Side-chain swaps in a minibinder against a TerB family protein

The target is a TerB family tellurite resistance protein, or possibly one domain of it. Its binding site is mostly helical, with hydrophobic side chains lying among polar and charged ones.

Target sequence: MEEKQKLLIQLVMELGKFFMTCDGDVDNREVKFIQDYTIQLVKQGVVTEEQLQVIKTTIAENLTIDYLIAQTNNLLTYATEEERESLLSELSSFIQHVIMADEVIHPKEDEYYKKWKNAITL

Starting binder sequence: SAAAVRAEAKGLVPTAGFALTVILFLSKSPEEALERLRRMIRYLERVLREMEEVAREEGASEEDREIIRQLREQLEEYRRAEREVEERIRRERQ

Predicted structure:
Amino acid sequence: MEEKQKLLIQLVMELGKFFMTCDGDVDNREVKFIQDYTIQLVKQGVVTEEQLQVIKTTIAENLTIDYLIAQTNNLLTYATEEERESLLSELSSFIQHVIMADEVIHPKEDEYYKKWKNAITL
Amino acid sequence: SAAAVRAEAKGLVPTAGFALTVILFLSKSPEEALERLRRMIRYLERVLREMEEVAREEGASEEDREIIRQLREQLEEYRRAEREVEERIRRERQ
Repeated sequence: MEEKQKLLIQLVMELGKFFMTCDGDVDNREVKFIQDYTIQLVKQGVVTEEQLQVIKTTIAENLTIDYLIAQTNNLLTYATEEERESLLSELSSFIQHVIMADEVIHPKEDEYYKKWKNAITL
Repeated sequence: SAAAVRAEAKGLVPTAGFALTVILFLSKSPEEALERLRRMIRYLERVLREMEEVAREEGASEEDREIIRQLREQLEEYRRAEREVEERIRRERQ
């Protein structure tokens, strides 16, 4: 599996897990959104089911916003300036969908999202 | 079934933009990107046609109309990317 693909898909899964769990309570609607999202990534050929299962075993146990910021910046080192804008737009969109899955923006989720967004260097 | 079509479309809406970015970021060549773009265009076109039929046969809810609008927008973005990649291939042959 190519390094860029692994980094990107791992980052998406880690971002999803972090924002799903950062308020302390795991909402079934957030879990379902993430499950449906990964099913669609396989259907669309973004990743194979086998690759997805391997990446799941590599997800960090202890996720922090600082770790996720660092991983995002690391991924961006593989991207051109134009690619960086597209990647950040789609990562932001994904985070917002996770946050909005129960149709309520919790203050901690919003605070962490803003921290992530403000810390990303372009 | 109508429920299955709606479920597919609802899943496609939040993921299609990400998949577009993946195609452009991760493809090893413009030819590979073009093949993948065309596959997604066919998929988007099918789901959009099925949603339009559901809306016609059962009446469109506000949610259905929003899903259709978003699918059309995504399809346009994919077609734009297809044209850009095609132009890049043509330039490289010159």

The 94-residue binder meets the site mainly through its first helix, with a little help from its second. All structures and outcomes here are computed, not measured, with each effect inferred by comparing predicted interfaces.

1. The first design carries A19→M/L26→F, both in the binder's first helix. A19 rests against target Q44, and L26 against target K4 and Q5. The pair comes out far behind the start in the prediction, with no reliable bound pose. Either larger side chain might crowd the interface, but their effects cannot be separated.

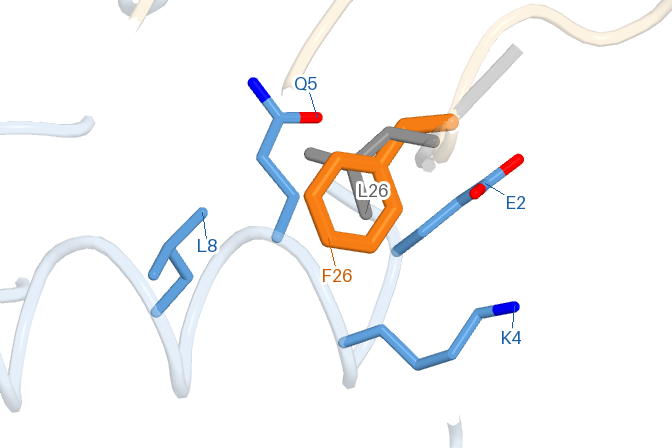
L26→F near target E2, K4, Q5 and L8, with the old side chain gray, the new one orange and the target's residues blue. In every panel, a dashed line is a polar contact in that particular model; the text follows the consensus of the predictions, so the two can differ.

2. G11→I replaces a first-helix glycine that only grazes target Q40. The prediction puts this design ahead, and it becomes the best design so far. I11 packs against target F33, D36, Y37 and Q40, probably covering a partly aromatic surface that glycine leaves bare. Binder F18 also gains target Y37 and binder Y43 hydrogen-bonds to target Q40, while binder P14 loses target F33.

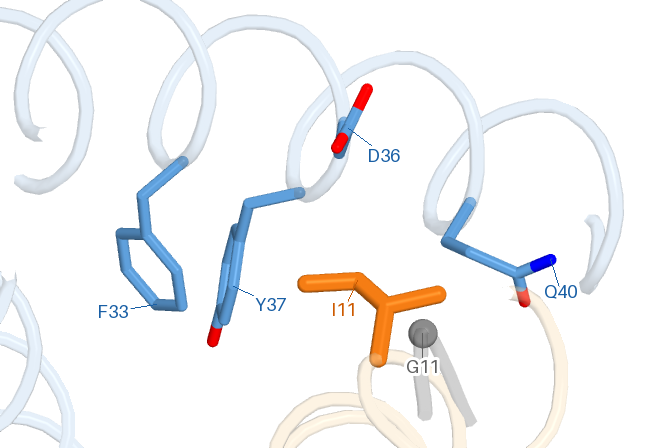
G11→I beside target F33, D36, Y37 and Q40.

3. I11→G/E92→A changes the isoleucine lying on target F33, D36, Y37 and Q40, along with a third-helix glutamate that has no stable target contact. The design comes out behind. Position 11 again only brushes Q40, and A92 stays clear of the target. Given design 2, the lost isoleucine packing is the likely cause.

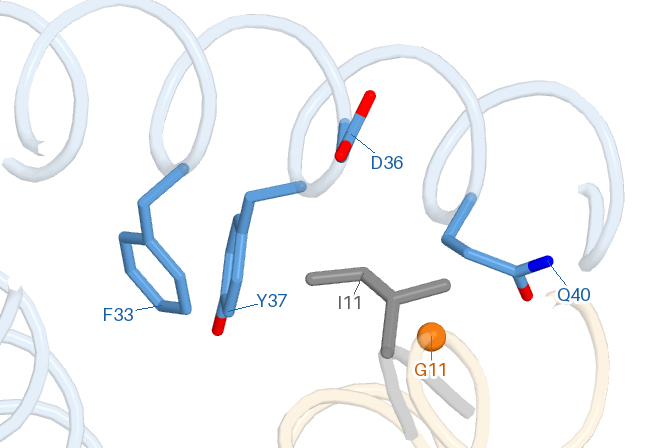
I11→G beside target F33, D36, Y37 and Q40.

4. M40→S alters a second-helix residue that packs against target Q44. In the prediction it falls behind the best design so far. Serine makes no lasting target contact, and binder F18 loses target Y37. Methionine's length seems necessary to reach across from the second helix.

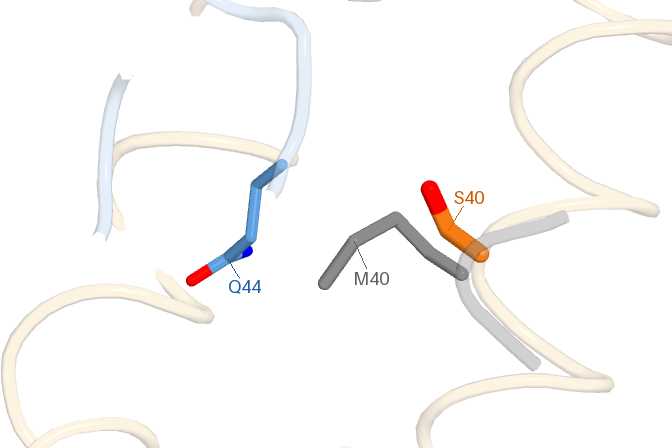
M40→S near target Q44.

5. A19→I enlarges a residue that only skims target Q44 and V46 in the best design so far. The two come out level, and alanine stays. I19 packs against target L41, Q44 and V46, but binder T15 loses both L41 and its hydrogen bond to Q44, and binder Y43 loses its bond to target Q40. These losses plausibly offset the new contacts.

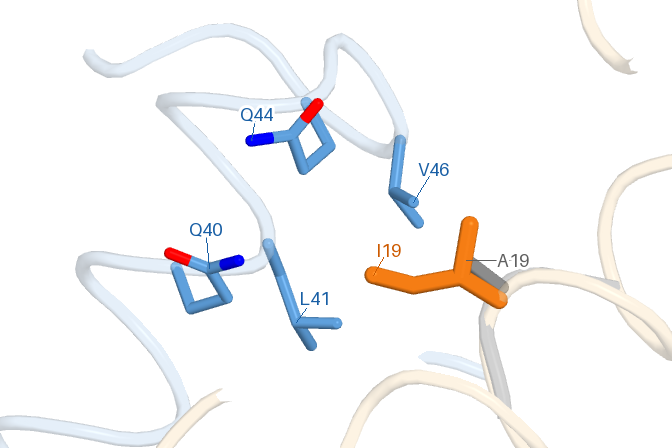
A19→I among target Q40, L41, Q44 and V46.

6. A16→T/G17→K swaps two first-helix residues that lightly touch target Q44 and E90, respectively. This design trails in the prediction. Neither new side chain makes more than glancing contact, and the lysine forms no salt bridge with E90. Binder T15 loses target L41 and binder F18 loses its backbone hydrogen bond to E90, which may explain the result, though neither swap can be singled out.

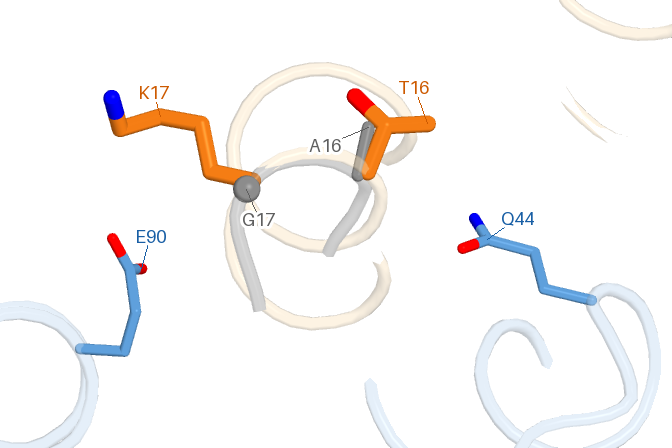
A16→T/G17→K near target Q44 and E90.

7. T15→A shortens a first-helix residue that packs against target Y37, Q40 and L41 and hydrogen-bonds to Q44. The prediction places it far behind. Alanine retains only Y37 and Q40, and binder Y43 also loses Q44. Threonine probably suits this mixed surface by offering both a methyl group and a hydroxyl. Design 5 loses the same T15 contacts without falling behind, perhaps because I19 covers L41 and Q44 instead.

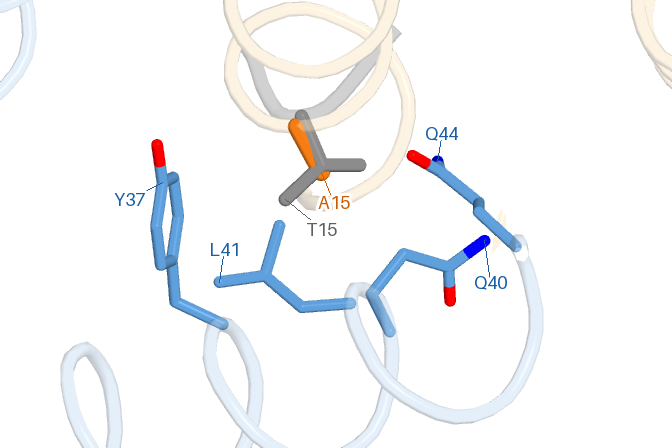
T15→A beside target Y37, Q40, L41 and Q44.

8. F18→Y/L26→W changes two first-helix contacts. F18 sits among target L8, I9, V12, Y37 and L41, with a backbone hydrogen bond to E90, while L26 lies on target K4 and Q5. The design comes out far behind, and the model cannot place it with confidence. Burying a hydroxyl in a hydrophobic pocket could be costly, as could a bulky ring at 26, a feature shared with design 1. Neither explanation is tested alone.

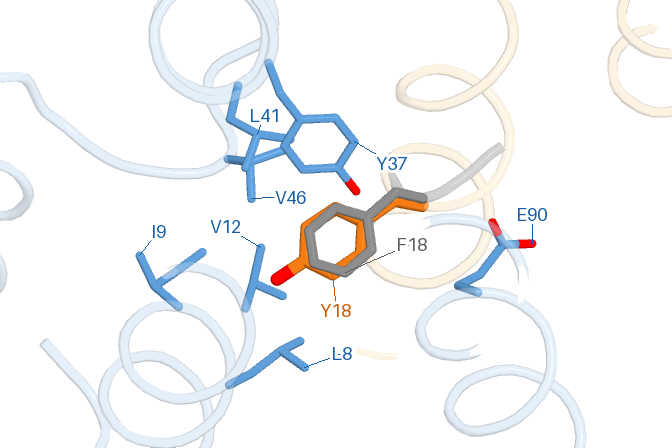
F18→Y among target L8, I9, V12, Y37, L41, V46 and E90.

9. G17→Y puts an aromatic ring where glycine just grazes target E90. It finishes behind in the prediction. Tyrosine makes no closer contact, and the backbone hydrogen bond from binder F18 to E90 disappears, as in design 6. The swap may disturb its neighbour while adding nothing itself.

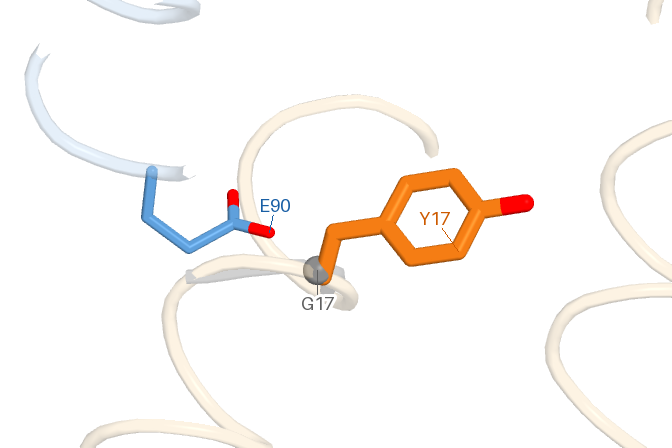
G17→Y near target E90.

10. F18→L replaces the ring that packs against target L8, I9, V12, Y37 and L41. The result is behind the best design so far. Leucine keeps Y37, L41 and the backbone bond to E90 but misses L8, I9 and V12, and binder F25 loses its backbone bond to target K4. Although hydrophobic, leucine appears too small to fill the pocket.

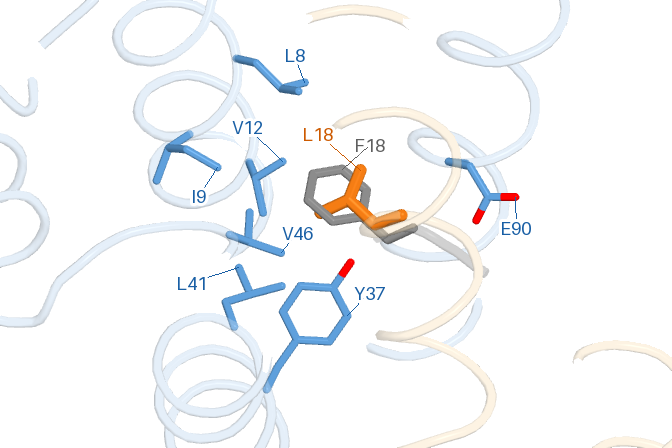
F18→L among target L8, I9, V12, Y37, L41, V46 and E90.

11. R46→K changes a second-helix arginine whose positive charge lies close to that of target K43. The prediction shows no real difference, so arginine is kept. Lysine has no persistent target contact, suggesting that the nearby like charges cost little.

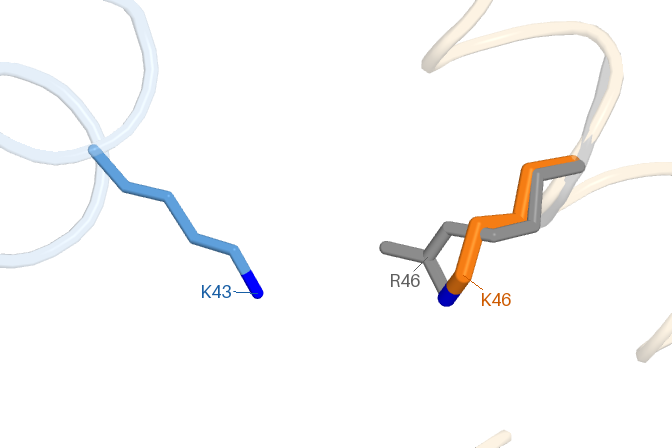
R46→K near target K43.

12. F25→W/P30→L pairs swaps in the first and second helices. F25 packs against target K4, L75, Y78, A79, E83 and L87 and makes a backbone hydrogen bond to K4, whereas P30 has no regular target contact. This design comes out ahead, and both swaps are carried forward. W25 gives up the bond to K4 but keeps the packing, adds target L8 and hydrogen-bonds to E83, while binder F18 gains target V46. L30 makes no steady contact, so the larger ring and its NH donor are the likelier source of the gain.

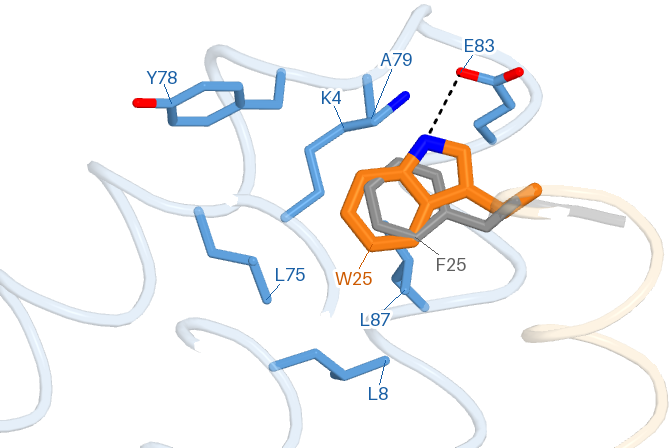
F25→W among target K4, L8, L75, Y78, A79, E83 and L87.

13. W25→F, with L30 retained, replaces the tryptophan that spans this pocket and bonds to target E83. The prediction puts it behind. Phenylalanine recovers the backbone bond to target K4 but loses L8 and the bond to E83, and binder F18 loses target V46. This isolates position 25 and supports crediting tryptophan in design 12.

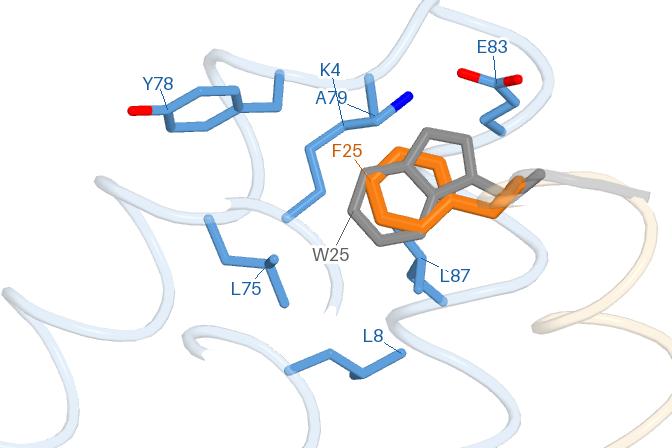
W25→F among target K4, L8, L75, Y78, A79, E83 and L87.

14. M40→S, now in the binder carrying W25 and L30, again changes the methionine resting on target Q44. It comes out behind. Serine does not hold that contact, and binder T21 loses its hydrogen bond to target S86. The indirect losses differ from those in design 4, leaving the missing Q44 contact as the likely common cause.

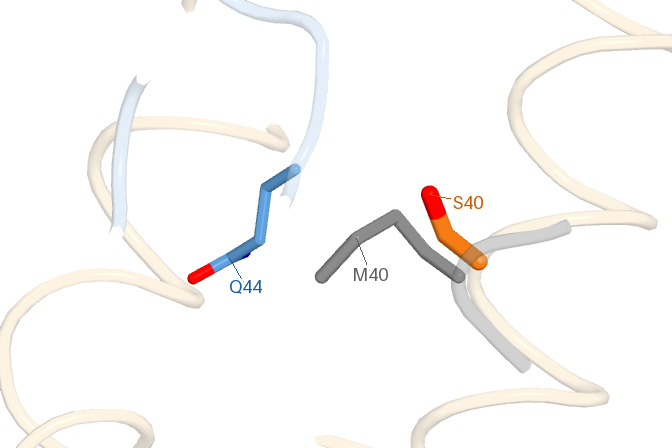
M40→S beside target Q44.

15. V22→A trims a first-helix residue that packs against target V46. The design draws level in the prediction, and valine is retained. Alanine still reaches V46, which may be why the smaller side chain is tolerated. Elsewhere, binder F18 loses target I9 and V46 and binder T21 its bond to target S86, while binder W25 and K28 gain contacts with target K4 and E2, respectively.

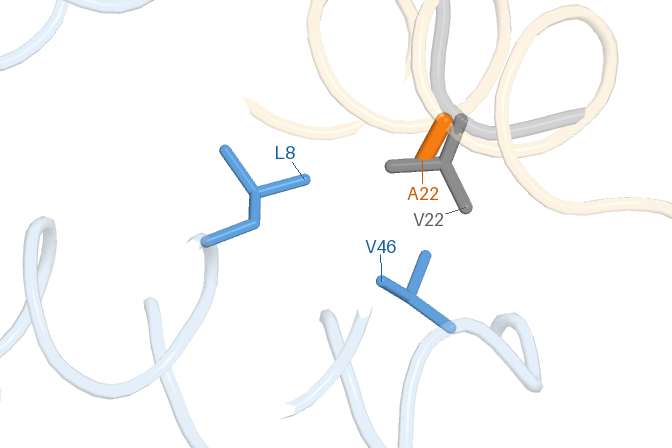
V22→A near target L8 and V46.

16. T15→A/W25→F changes both the threonine that bonds to target Q44 and the tryptophan that bonds to target E83. The combination lands far behind. Both hydrogen bonds go, as does packing against target L41 and L8. Each swap trails on its own, and designs 7 and 13 suggest that losing threonine matters more.

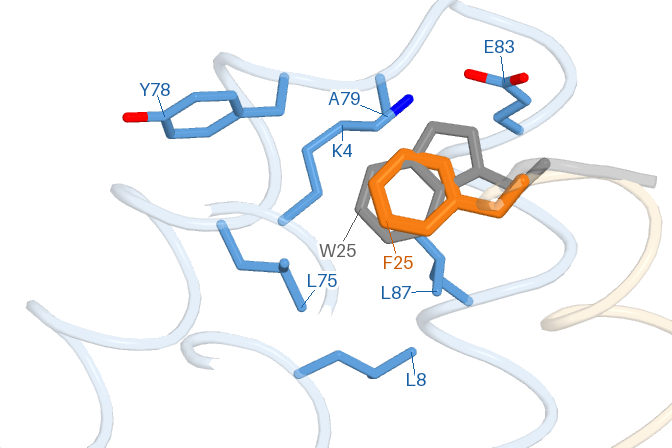
W25→F, one of the two swaps, among target K4, L8, L75, Y78, A79, E83 and L87.

17. G17→W replaces the glycine at the edge of target E90. The prediction is essentially unchanged, and glycine stays. Tryptophan only brushes E90, but binder T21 gains packing there and binder F18 keeps its backbone bond. Bulk alone therefore cannot explain design 9, and the contacts do not show why the two rings affect F18 differently.

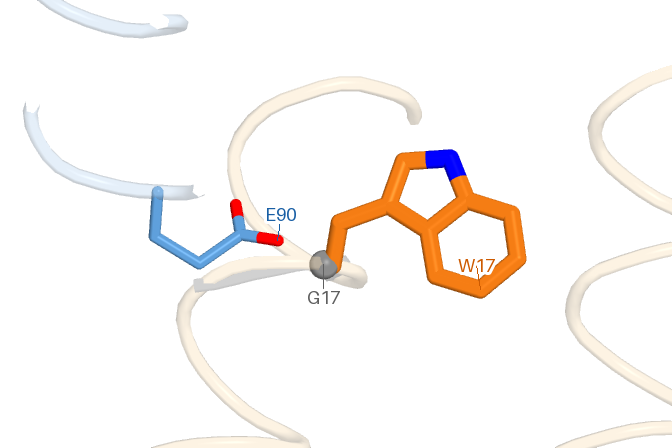
G17→W near target E90.

The best overall is design 12, which carries G11→I/F25→W/P30→L. It comes out far ahead of the start and has a confidently predicted interface.

Final binder sequence: SAAAVRAEAKILVPTAGFALTVILWLSKSLEEALERLRRMIRYLERVLREMEEVAREEGASEEDREIIRQLREQLEEYRRAEREVEERIRRERQ

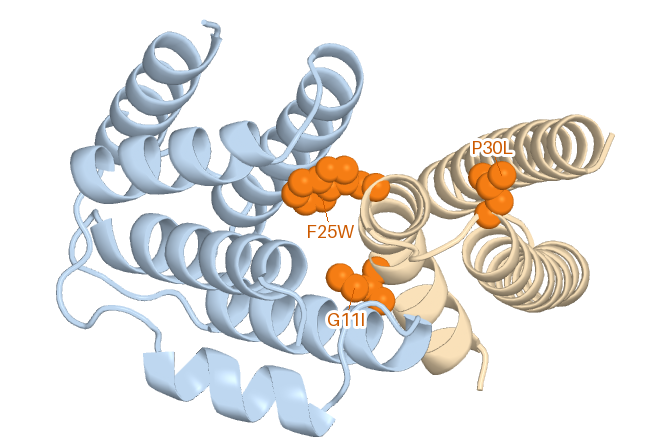
The whole final complex, with the target pale blue, the binder pale orange and the side chains that differ from the start as orange spheres.

The predictions favor a binder whose first helix carries the interface through positions 11, 15, 18 and 25. Isoleucine at 11 covers the target surface around F33 and Y37, and threonine at 15 combines packing with a hydrogen bond to target Q44. Phenylalanine at 18 fills the hydrophobic pocket around target L8, I9 and V12. Tryptophan at 25 packs near target L75, Y78 and L87 while bonding to E83. From the second helix, methionine at 40 supplies the reach to target Q44.

The smaller side chains tried at these five positions are all disfavored. Binder positions 19, 22 and 46 tolerate isoleucine, alanine and lysine, respectively, without predicted gain, and nothing tried at 17 improves on glycine. Aromatic replacements for binder L26 and tyrosine at 18 warrant caution, although they appear only in paired swaps.